# Fitting a helical minibinder to PET54

The site on yeast PET54 poses a problem of mixed chemistry. Its strands and loops set aromatic side chains among charged ones, so a binder has to cover greasy surfaces while leaving nearby charges with water or a suitable partner.

The target sequence is: MKASSKAIKLVLDHLKSTGRVLGSVESGNSATISEKTASVNKQQQLQEKKPSVLQYRSYNPYLVKEDFLSILPENLYKKRGQFTNELDFQLMKVRDPKYFQFKDQYYLFFNDYNSLTEYIKLTKHSRINKIRVKMTPLAQPLPTLLTKLQRYSKNLYNAFRSSEQYFEGLNEKVDVSGEFTTNQLRSILDSVEEIENKSVLVWNIPTKLRSHDILNYFWFYNIRSSFKIYWDDEMKRNLRFISFENSHDAYRFKRNYHGLLAKELLTLSEKGDAADYSLEMDDSKILIEHLSE

The starting minibinder, 102 residues long, is: SDEVRYLLERARFLLFFAQWLIRFAEYLADQGDYETAIELFNEALEILEKALDLLDQARKKAEELGDPSLAEKIRDLMKEAREKLEEAEELIQRAEQMLKEK

Predicted starting complex, target first:
């Protein structure tokens, strides 16, 4: 049992350090890059402000900002930390707004469109993990993008607070009133990043464990919210959202429990009531995804 | 329509899980743990087969309701799921070959 946890810990540490090594895995990029790009009708573009956002499609969920900086010419990359760099951007991993699952794409949010076009020019022949980079300006108008990000941000914020707010909020309309500004976009991105740093998705915690059981079993992790986003009784699979008061506990939770057999979680209970769960569980592994990683 | 929606939600959830399993199994195979990788690939195949069954049920219900646009969308999802299943089978064969060489 402890040897299994030790091996799992080594795997987790390796994943953090070598995410790029896993390239070329499953259904690769859903590279349905529509080339729509129709960046052509200037009058319509003036009425529908274009966001300064690049879309990068990749099946690799482990890319970090450094992967996108390292493909810039060496001179610009090495000076990034010493000077204000006009090519600076915020990176966002695009996730489904209901289950928070990675959607095989990233957004790079630039301060202005000139920076976006310069980044495309400088990276046109670059590769990430041996795959030629194809950075595409997002065609959606800023209001459409903001509505979509607000939907995601609201669902995530509601999940961070409680299951009741998450489920009640799924059907609420997102009100994107007011001006569509860079400050509003930055505020959404910063809010999302803060919550994602403190949150994990967990597959296969035994379905019969309720939120208070999770809080009691893991009292030393400062869990803020824990609930099942979805469960399938027939297949005995579930997805649980767990948020923490701080990012350190989110990282520590993943480090200690990712890859653990679900029945081993039940045997960690002092009460022995877990014996009923272990008789009904298969040998599923608990799989943990940190939303920031 | 509610039944079709329920079947589609289940299938989508299982497709996300299978994709997660395949990513983790491929990492393990890269680290040389081919036995564990094969176990997870086979679990992903089981999950994908169930997802395809749910999608097929949803497609049939959509056709019964006279909604060909929905049935076509479901067929597209089934095509994606079959492609993932074929990729997983190929990954299993490669992992088994690597295990045999050791």
């Amino acid at each position: 049992m402890k040897a299994s946890s030790k091996a799992i810990k080594l795997v987790l540490d390796h994943l953090k350090s070598t995410g790029r090594v896993l390239g070329s895995v499953e259904s690769g990029n859903s590279a349905t890059i529509s080339e729509k790009t129709a960046s052509v009708n200037k009058q319509q573009q003036l009425q529908e402000k274009k966001p300064s956002v690049l879309q990068y499609r990749s099946y690799n969920p482990y890319l970090v900002k450094e992967d996108f900086l390292s493909i810039l010419p060496e001179n610009l990359y090495k000076k990034r930390g010493q000077f204000t760099n006009e090519l600076d951007f915020q990176l966002m991993k695009v996730r489904d707004p209901k289950y928070f699952q990675f959607k095989d794409q990233y957004y790079l949010f630039f301060n202005d469109y000139n920076s976006l076009t310069e980044y495309i020019k400088l990276t046109k022949h670059s590769r990430i993990n041996k795959i030629r980079v194809k950075m595409t300006p997002l065609a959606q108008p800023l209001p459409t993008l903001l509505t979509k990000l607000q939907r995601y941000s609201k669902n995530l914020y509601n999940a961070f607070r409680s299951s009741e707010q998450y489920f009640e909020g799924l059907n609420e309309k997102v009100d994107v009133s007011g001006e569509f500004t860079t400050n509003q976009l930055r505020s959404i991105l910063d809010s999302v990043e803060e919550i994602e740093n403190k949150s994990v998705l967990v597959w296969n915690i035994p379905t019969k464990l309720r939120s208070h059981d999770i809080l009691n079993y893991f009292w030393f992790y400062n869990i803020r919210s824990s609930f099942k986003i979805y469960w399938d009784d027939e297949m005995k699979r579930n997805l649980r959202f767990i948020s923490f008061e701080n990012s350190h506990d989110a990282y520590r939770f993943k480090r200690n429990y990712h890859g653990l057999l679900a029945k081993e979680l039940l045997t960690l209970s002092e009460k022995g009531d877990a014996a009923d769960y272990s008789l009904e569980m298969d040998d599923s592994k608990i799989l943990i995804e940190h939303l920031s990683e | 329509s509610d039944e079709v929606r329920y079947l589609l939600e289940r299938a989508r959830f299982l497709l996300f899980f299978a994709q997660w399993l395949i990513r983790f199994a491929e990492y393990l195979a890269d680290q040389g743990d081919y036995e564990t990788a094969i176990e997870l690939f086979n679990e992903a195949l089981e999950i994908l087969e169930k997802a395809l069954d749910l999608l097929d049920q949803a497609r049939k219900k959509a056709e019964e309701l006279g909604d060909p646009s929905l049935a076509e969308k479901i067929r597209d999802l089934m095509k994606e799921a079959r492609e993932k299943l074929e990729e997983a089978e190929e990954l299993i064969q490669r992992a088994e070959q690597m295990l045999k060489e050791k």

Nothing here is measured in a lab: structures and binding effects alike are computed predictions. Each round mutates the best design so far, called the reference, and every mutation is in the binder.

## Helix 1 against the strands and loops

What does F16M + F17Y + T36D do to the starting design? Predicted binding is essentially unchanged, so the reference stays. On helix 1, M16 keeps the phenylalanine's contacts with target Y99 and Q101 but loses D96. Y17 still lies against target W203 and R237, and now hydrogen-bonds to N204. On helix 2, D36 turns a glancing contact with target K285 into a salt bridge. These new polar links bring no net gain in this combination.

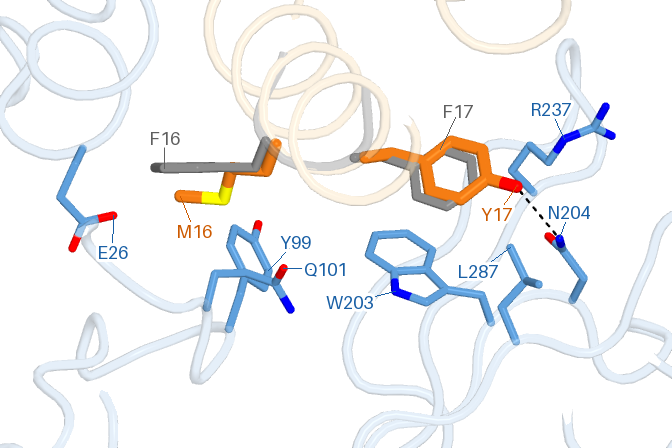
F16M and F17Y near target Y99, Q101, W203, N204 and R237, with old side chains in gray, new ones in orange and target residues in blue. Dashes in these pictures mark polar contacts in a single prediction; the discussion ignores those that don't recur across predictions.

How does R12Y + F17Y fare? It is a better predicted binder and becomes the reference. Position 12 on helix 1, previously without a steady partner, now rests a ring against target I8, L12 and Y99, while Y17 again hydrogen-bonds to target N204. Either added nonpolar contact or the new hydroxyl at 17 could be responsible.

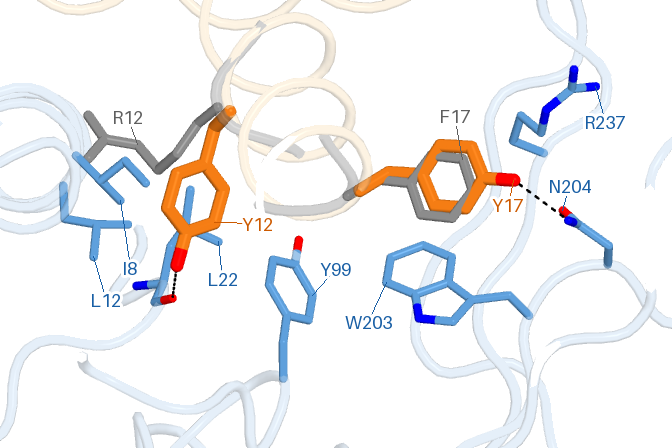
R12Y and F17Y with target I8, L12, Y99, W203, N204 and R237.

What about Y12R + R23H? The design ranks about the same and is set aside. R12 trades target I8 and L12 for salt bridges with E26 and D96, but approaches the like charge of K98. Farther along helix 1, H23 stays against target P61, replacing the arginine's salt bridge to D104 with a hydrogen bond to the Y59 backbone. Gains and losses may cancel.

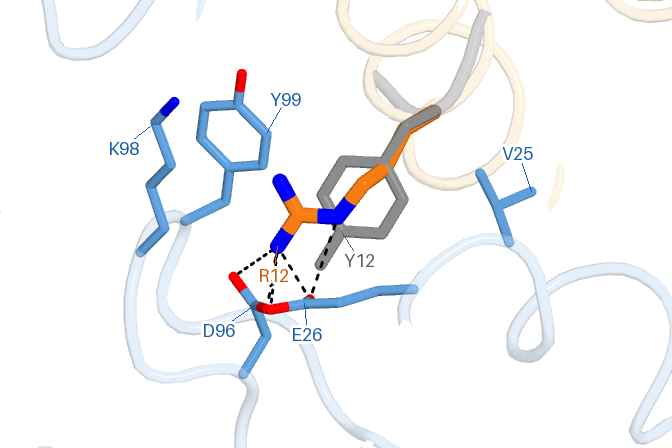
Y12R among target V25, E26, D96, K98 and Y99.

And if the pair is Y12R + K102R? Predicted binding is improved, and the new reference is the starting design with F17Y + K102R. R12 gives up the tyrosine's contacts with target I8 and L12, keeps Y99 and pairs with D96. Binder residue 102, at the chain's end, has no steady target contact as either lysine or arginine. The salt bridge is a plausible contributor, though this round cannot separate the two mutations.

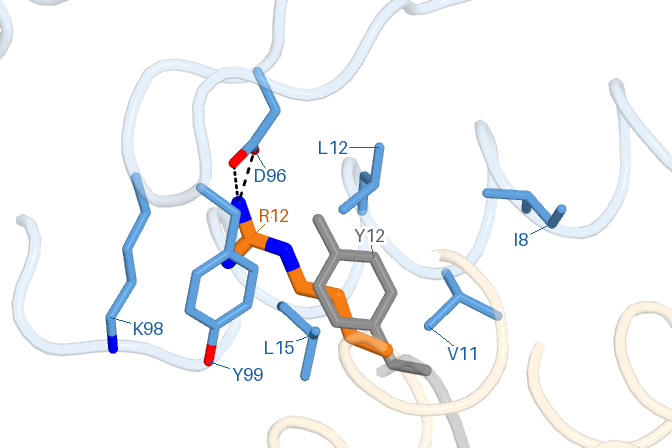
Y12R with target I8, L12, D96, K98 and Y99.

## Helix 3 at the rim

Does E80Y change anything? It is expected to reduce affinity and is dropped. The helix 3 glutamate has no steady partner, and the tyrosine only grazes target D104. Meanwhile the binder shifts, losing the hydrogen bond from its W20 to target E289 and the contact between its F13 and target R237. The cost may lie in these distant changes.

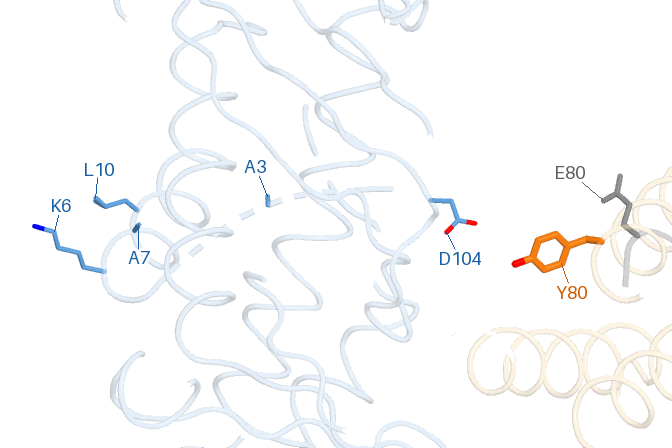
E80Y with target A3, K6, A7, L10 and D104.

## The aromatic face of helix 1

What happens with F16M alone? Predicted binding is greatly improved, and the mutation is carried forward. Methionine keeps target Y99 and Q101 while giving up D96. A flexible chain may suit this loop better than a rigid ring, but the contacts do not explain so large a gain, and binder R12 even loses its salt bridge. Context seems to matter, since the first round includes F16M without benefit.

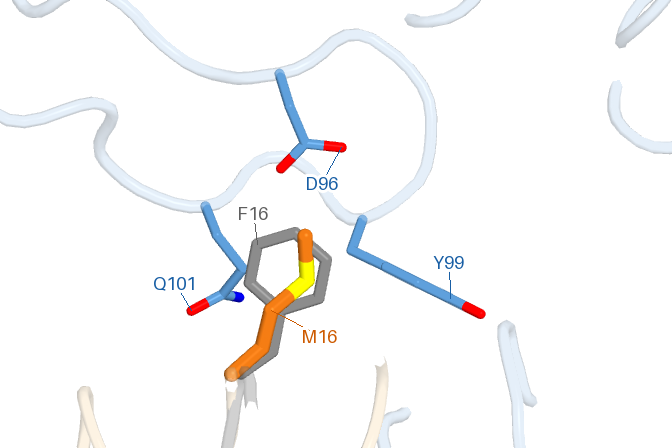
F16M beside target D96, Y99 and Q101.

Where does M16F + F24L + R102K land? It ranks far worse, leaving the reference in place. F16 touches target L12 and D96 as well as Y99 and Q101. Where F24 rests on target H258, the smaller leucine only brushes Y62, H258 and L287, and binder residue 102 remains free. Undoing F16M probably hurts, and losing the ring at 24 may add to the damage.

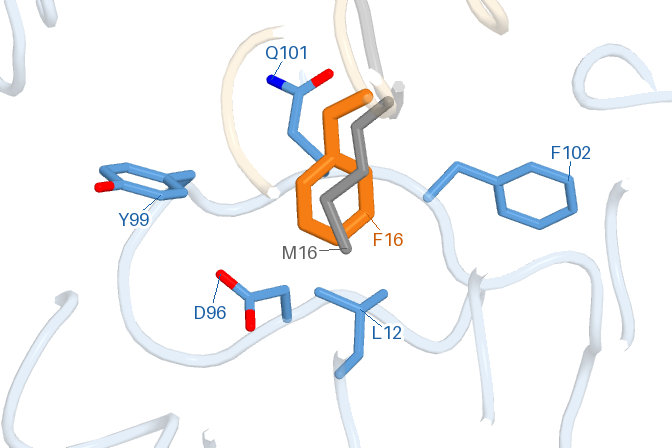
M16F with target L12, D96, Y99, Q101 and F102.

What comes of Y27W + R102K? Predicted binding is about unchanged, and neither mutation is kept. Tryptophan leans on target Y62 just as tyrosine does, so the larger ring finds no additional partner. K102 reaches target M1 in the shifted complex, with no evident net benefit.

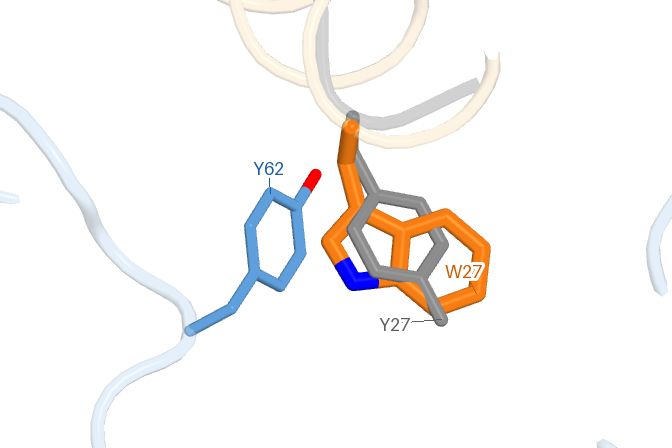
Y27W next to target Y62.

How does W20F + R102K compare? This is a poorer predicted binder, and the reference stands. Phenylalanine preserves contact with target W203 and L287 but loses E289, to which tryptophan donates a hydrogen bond from its ring NH. Since K102 has no steady partner, that missing donor is the likelier cause.

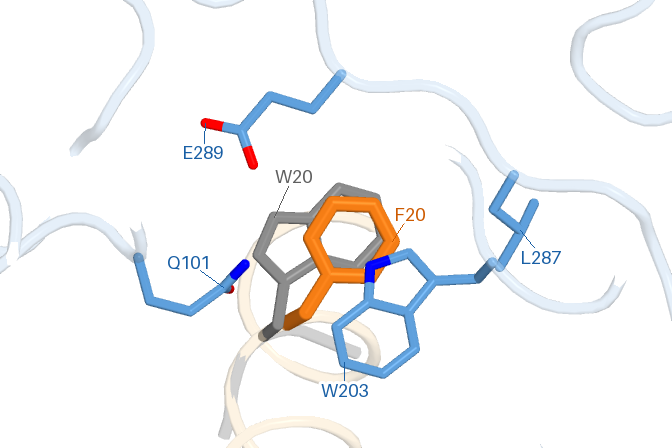
W20F among target Q101, W203, L287 and E289.

## Helix 2 and the binder's tail

What is the effect of E46Y? It is expected to enhance affinity slightly, and it joins the reference. The helix 2 glutamate scarcely reaches target M235, whereas tyrosine settles against it, a common pairing of aromatic ring and methionine. Binder F24 also gains target Y62, and binder I47 gains target R237. Loss of the salt bridge between binder K50 and target E234 may limit the benefit.

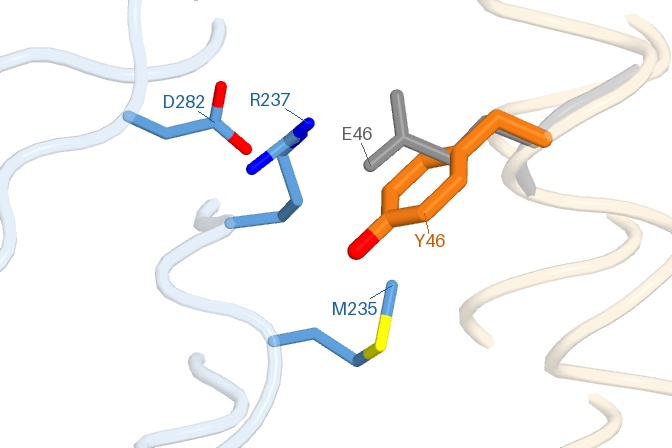
E46Y with target M235, R237 and D282.

What follows from Y46E + D53K + R102K? Predicted binding is reduced, so all three are discarded. E46 loses the ring's contact with target M235, while binder positions 53, on helix 2, and 102 have no steady partners before or after. Binder K50 also ends up near the like charge of target R237. Removing the tyrosine is a reasonable suspect, though it is not isolated here.

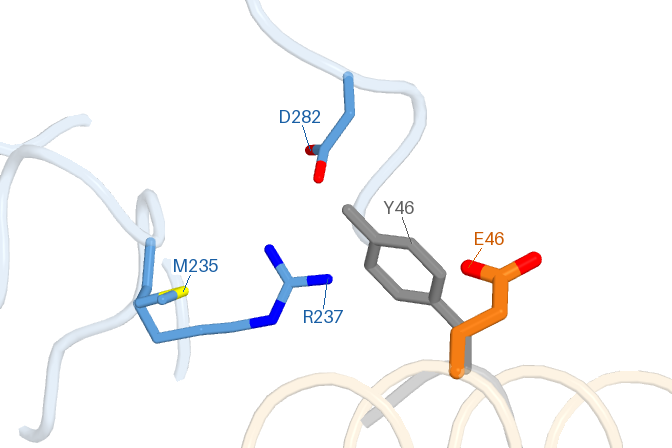
Y46E with target M235, R237 and D282.

Does R102K matter by itself? It ranks about level with the reference, which keeps R102. Neither side chain holds a steady target contact, and both are positive. This suggests that the earlier losses involving R102K come mainly from its companion mutations.

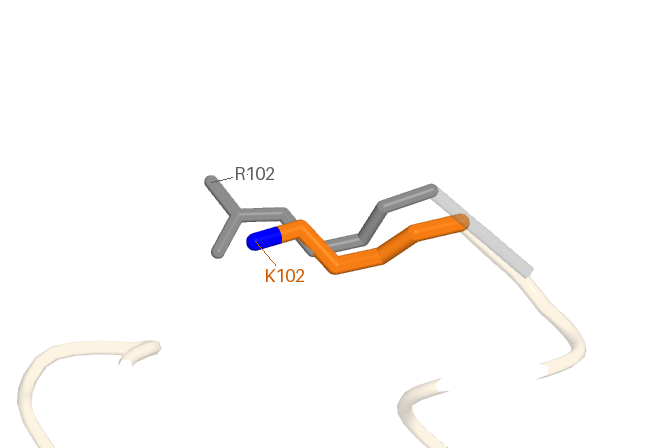
R102K, with no target residue close enough to be drawn.

## Helix 3 and the target's N-terminal stretch

How does Y46E + R94E + R102K turn out? It ranks worse and is not adopted. On helix 3, previously unengaged position 94 now touches target L10 and hydrogen-bonds to H14, and K102 meets target A3. However, E46 only skims target M235 and R237, and binder F24 loses target Y62. The new peripheral contacts apparently fail to make up the difference.

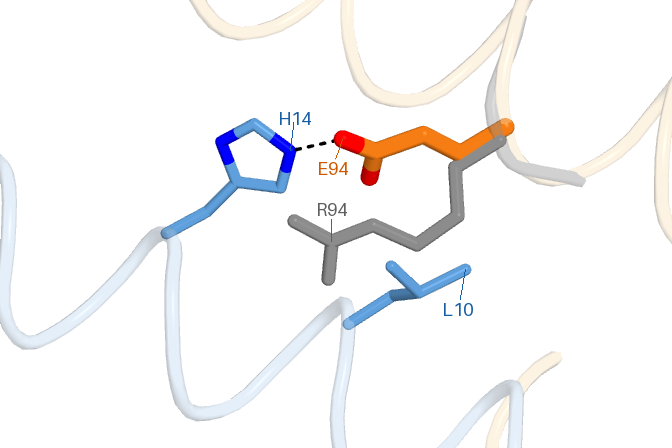
R94E beside target L10 and H14.

What does E80L do? Predicted binding is reduced, so the reference keeps its glutamate. Leucine reaches target L12, where E80 has no steady contact, but the binder shifts and its F24 parts from target Y62. With both tyrosine and leucine ranking worse here, losing the charge or adding nonpolar surface may encourage a less favorable placement.

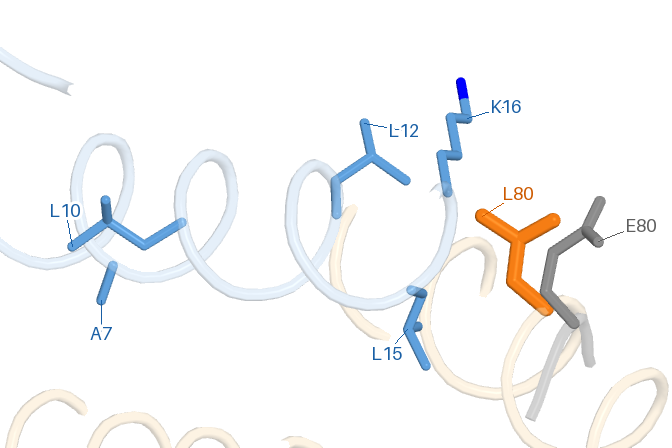
E80L with target A7, L10, L12, L15 and K16.

## What PET54 wants from a binder

The best design carries F16M + F17Y + E46Y + K102R. It is a far better predicted binder than the start, and its interface is modelled with confidence.

Its sequence is: SDEVRYLLERARFLLMYAQWLIRFAEYLADQGDYETAIELFNEALYILEKALDLLDQARKKAEELGDPSLAEKIRDLMKEAREKLEEAEELIQRAEQMLKER

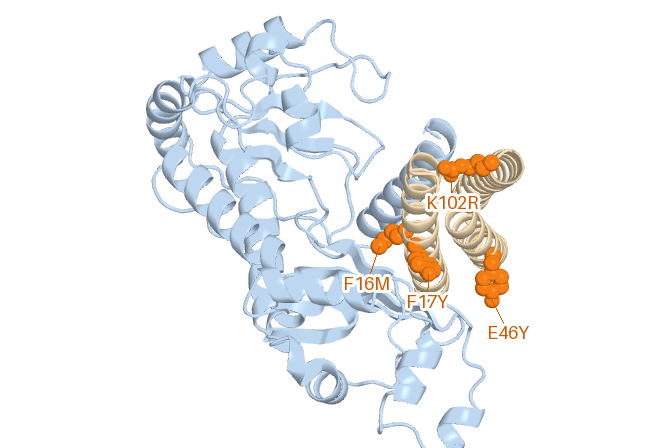
The whole final complex, with the target in pale blue, the binder in pale orange and side chains that differ from the start as orange spheres.

The predictions favor a largely aromatic helix 1 across the target's strands. Binder F13, never varied, covers target W203, Y230 and L239. Positions 17 and 20 appear to suit rings that also hydrogen-bond: tyrosine for target N204 and tryptophan for target E289. The clearest preference is at binder position 16, for methionine over phenylalanine against target Y99 and Q101. Binder rings at 24 and 27 cover target Y62, and tyrosine at 46 adds a little against target M235.

Salt bridges surround this core, although none is tested alone: binder R10 with target D232 and E234, binder R23 with target D104, and binder E39 and E43 with target K285 and R237, respectively. The predictions argue against tyrosine or leucine at binder position 80 and, less directly, against shrinking W20 or F24. They favor preserving the central fit over collecting extra contacts at the rim.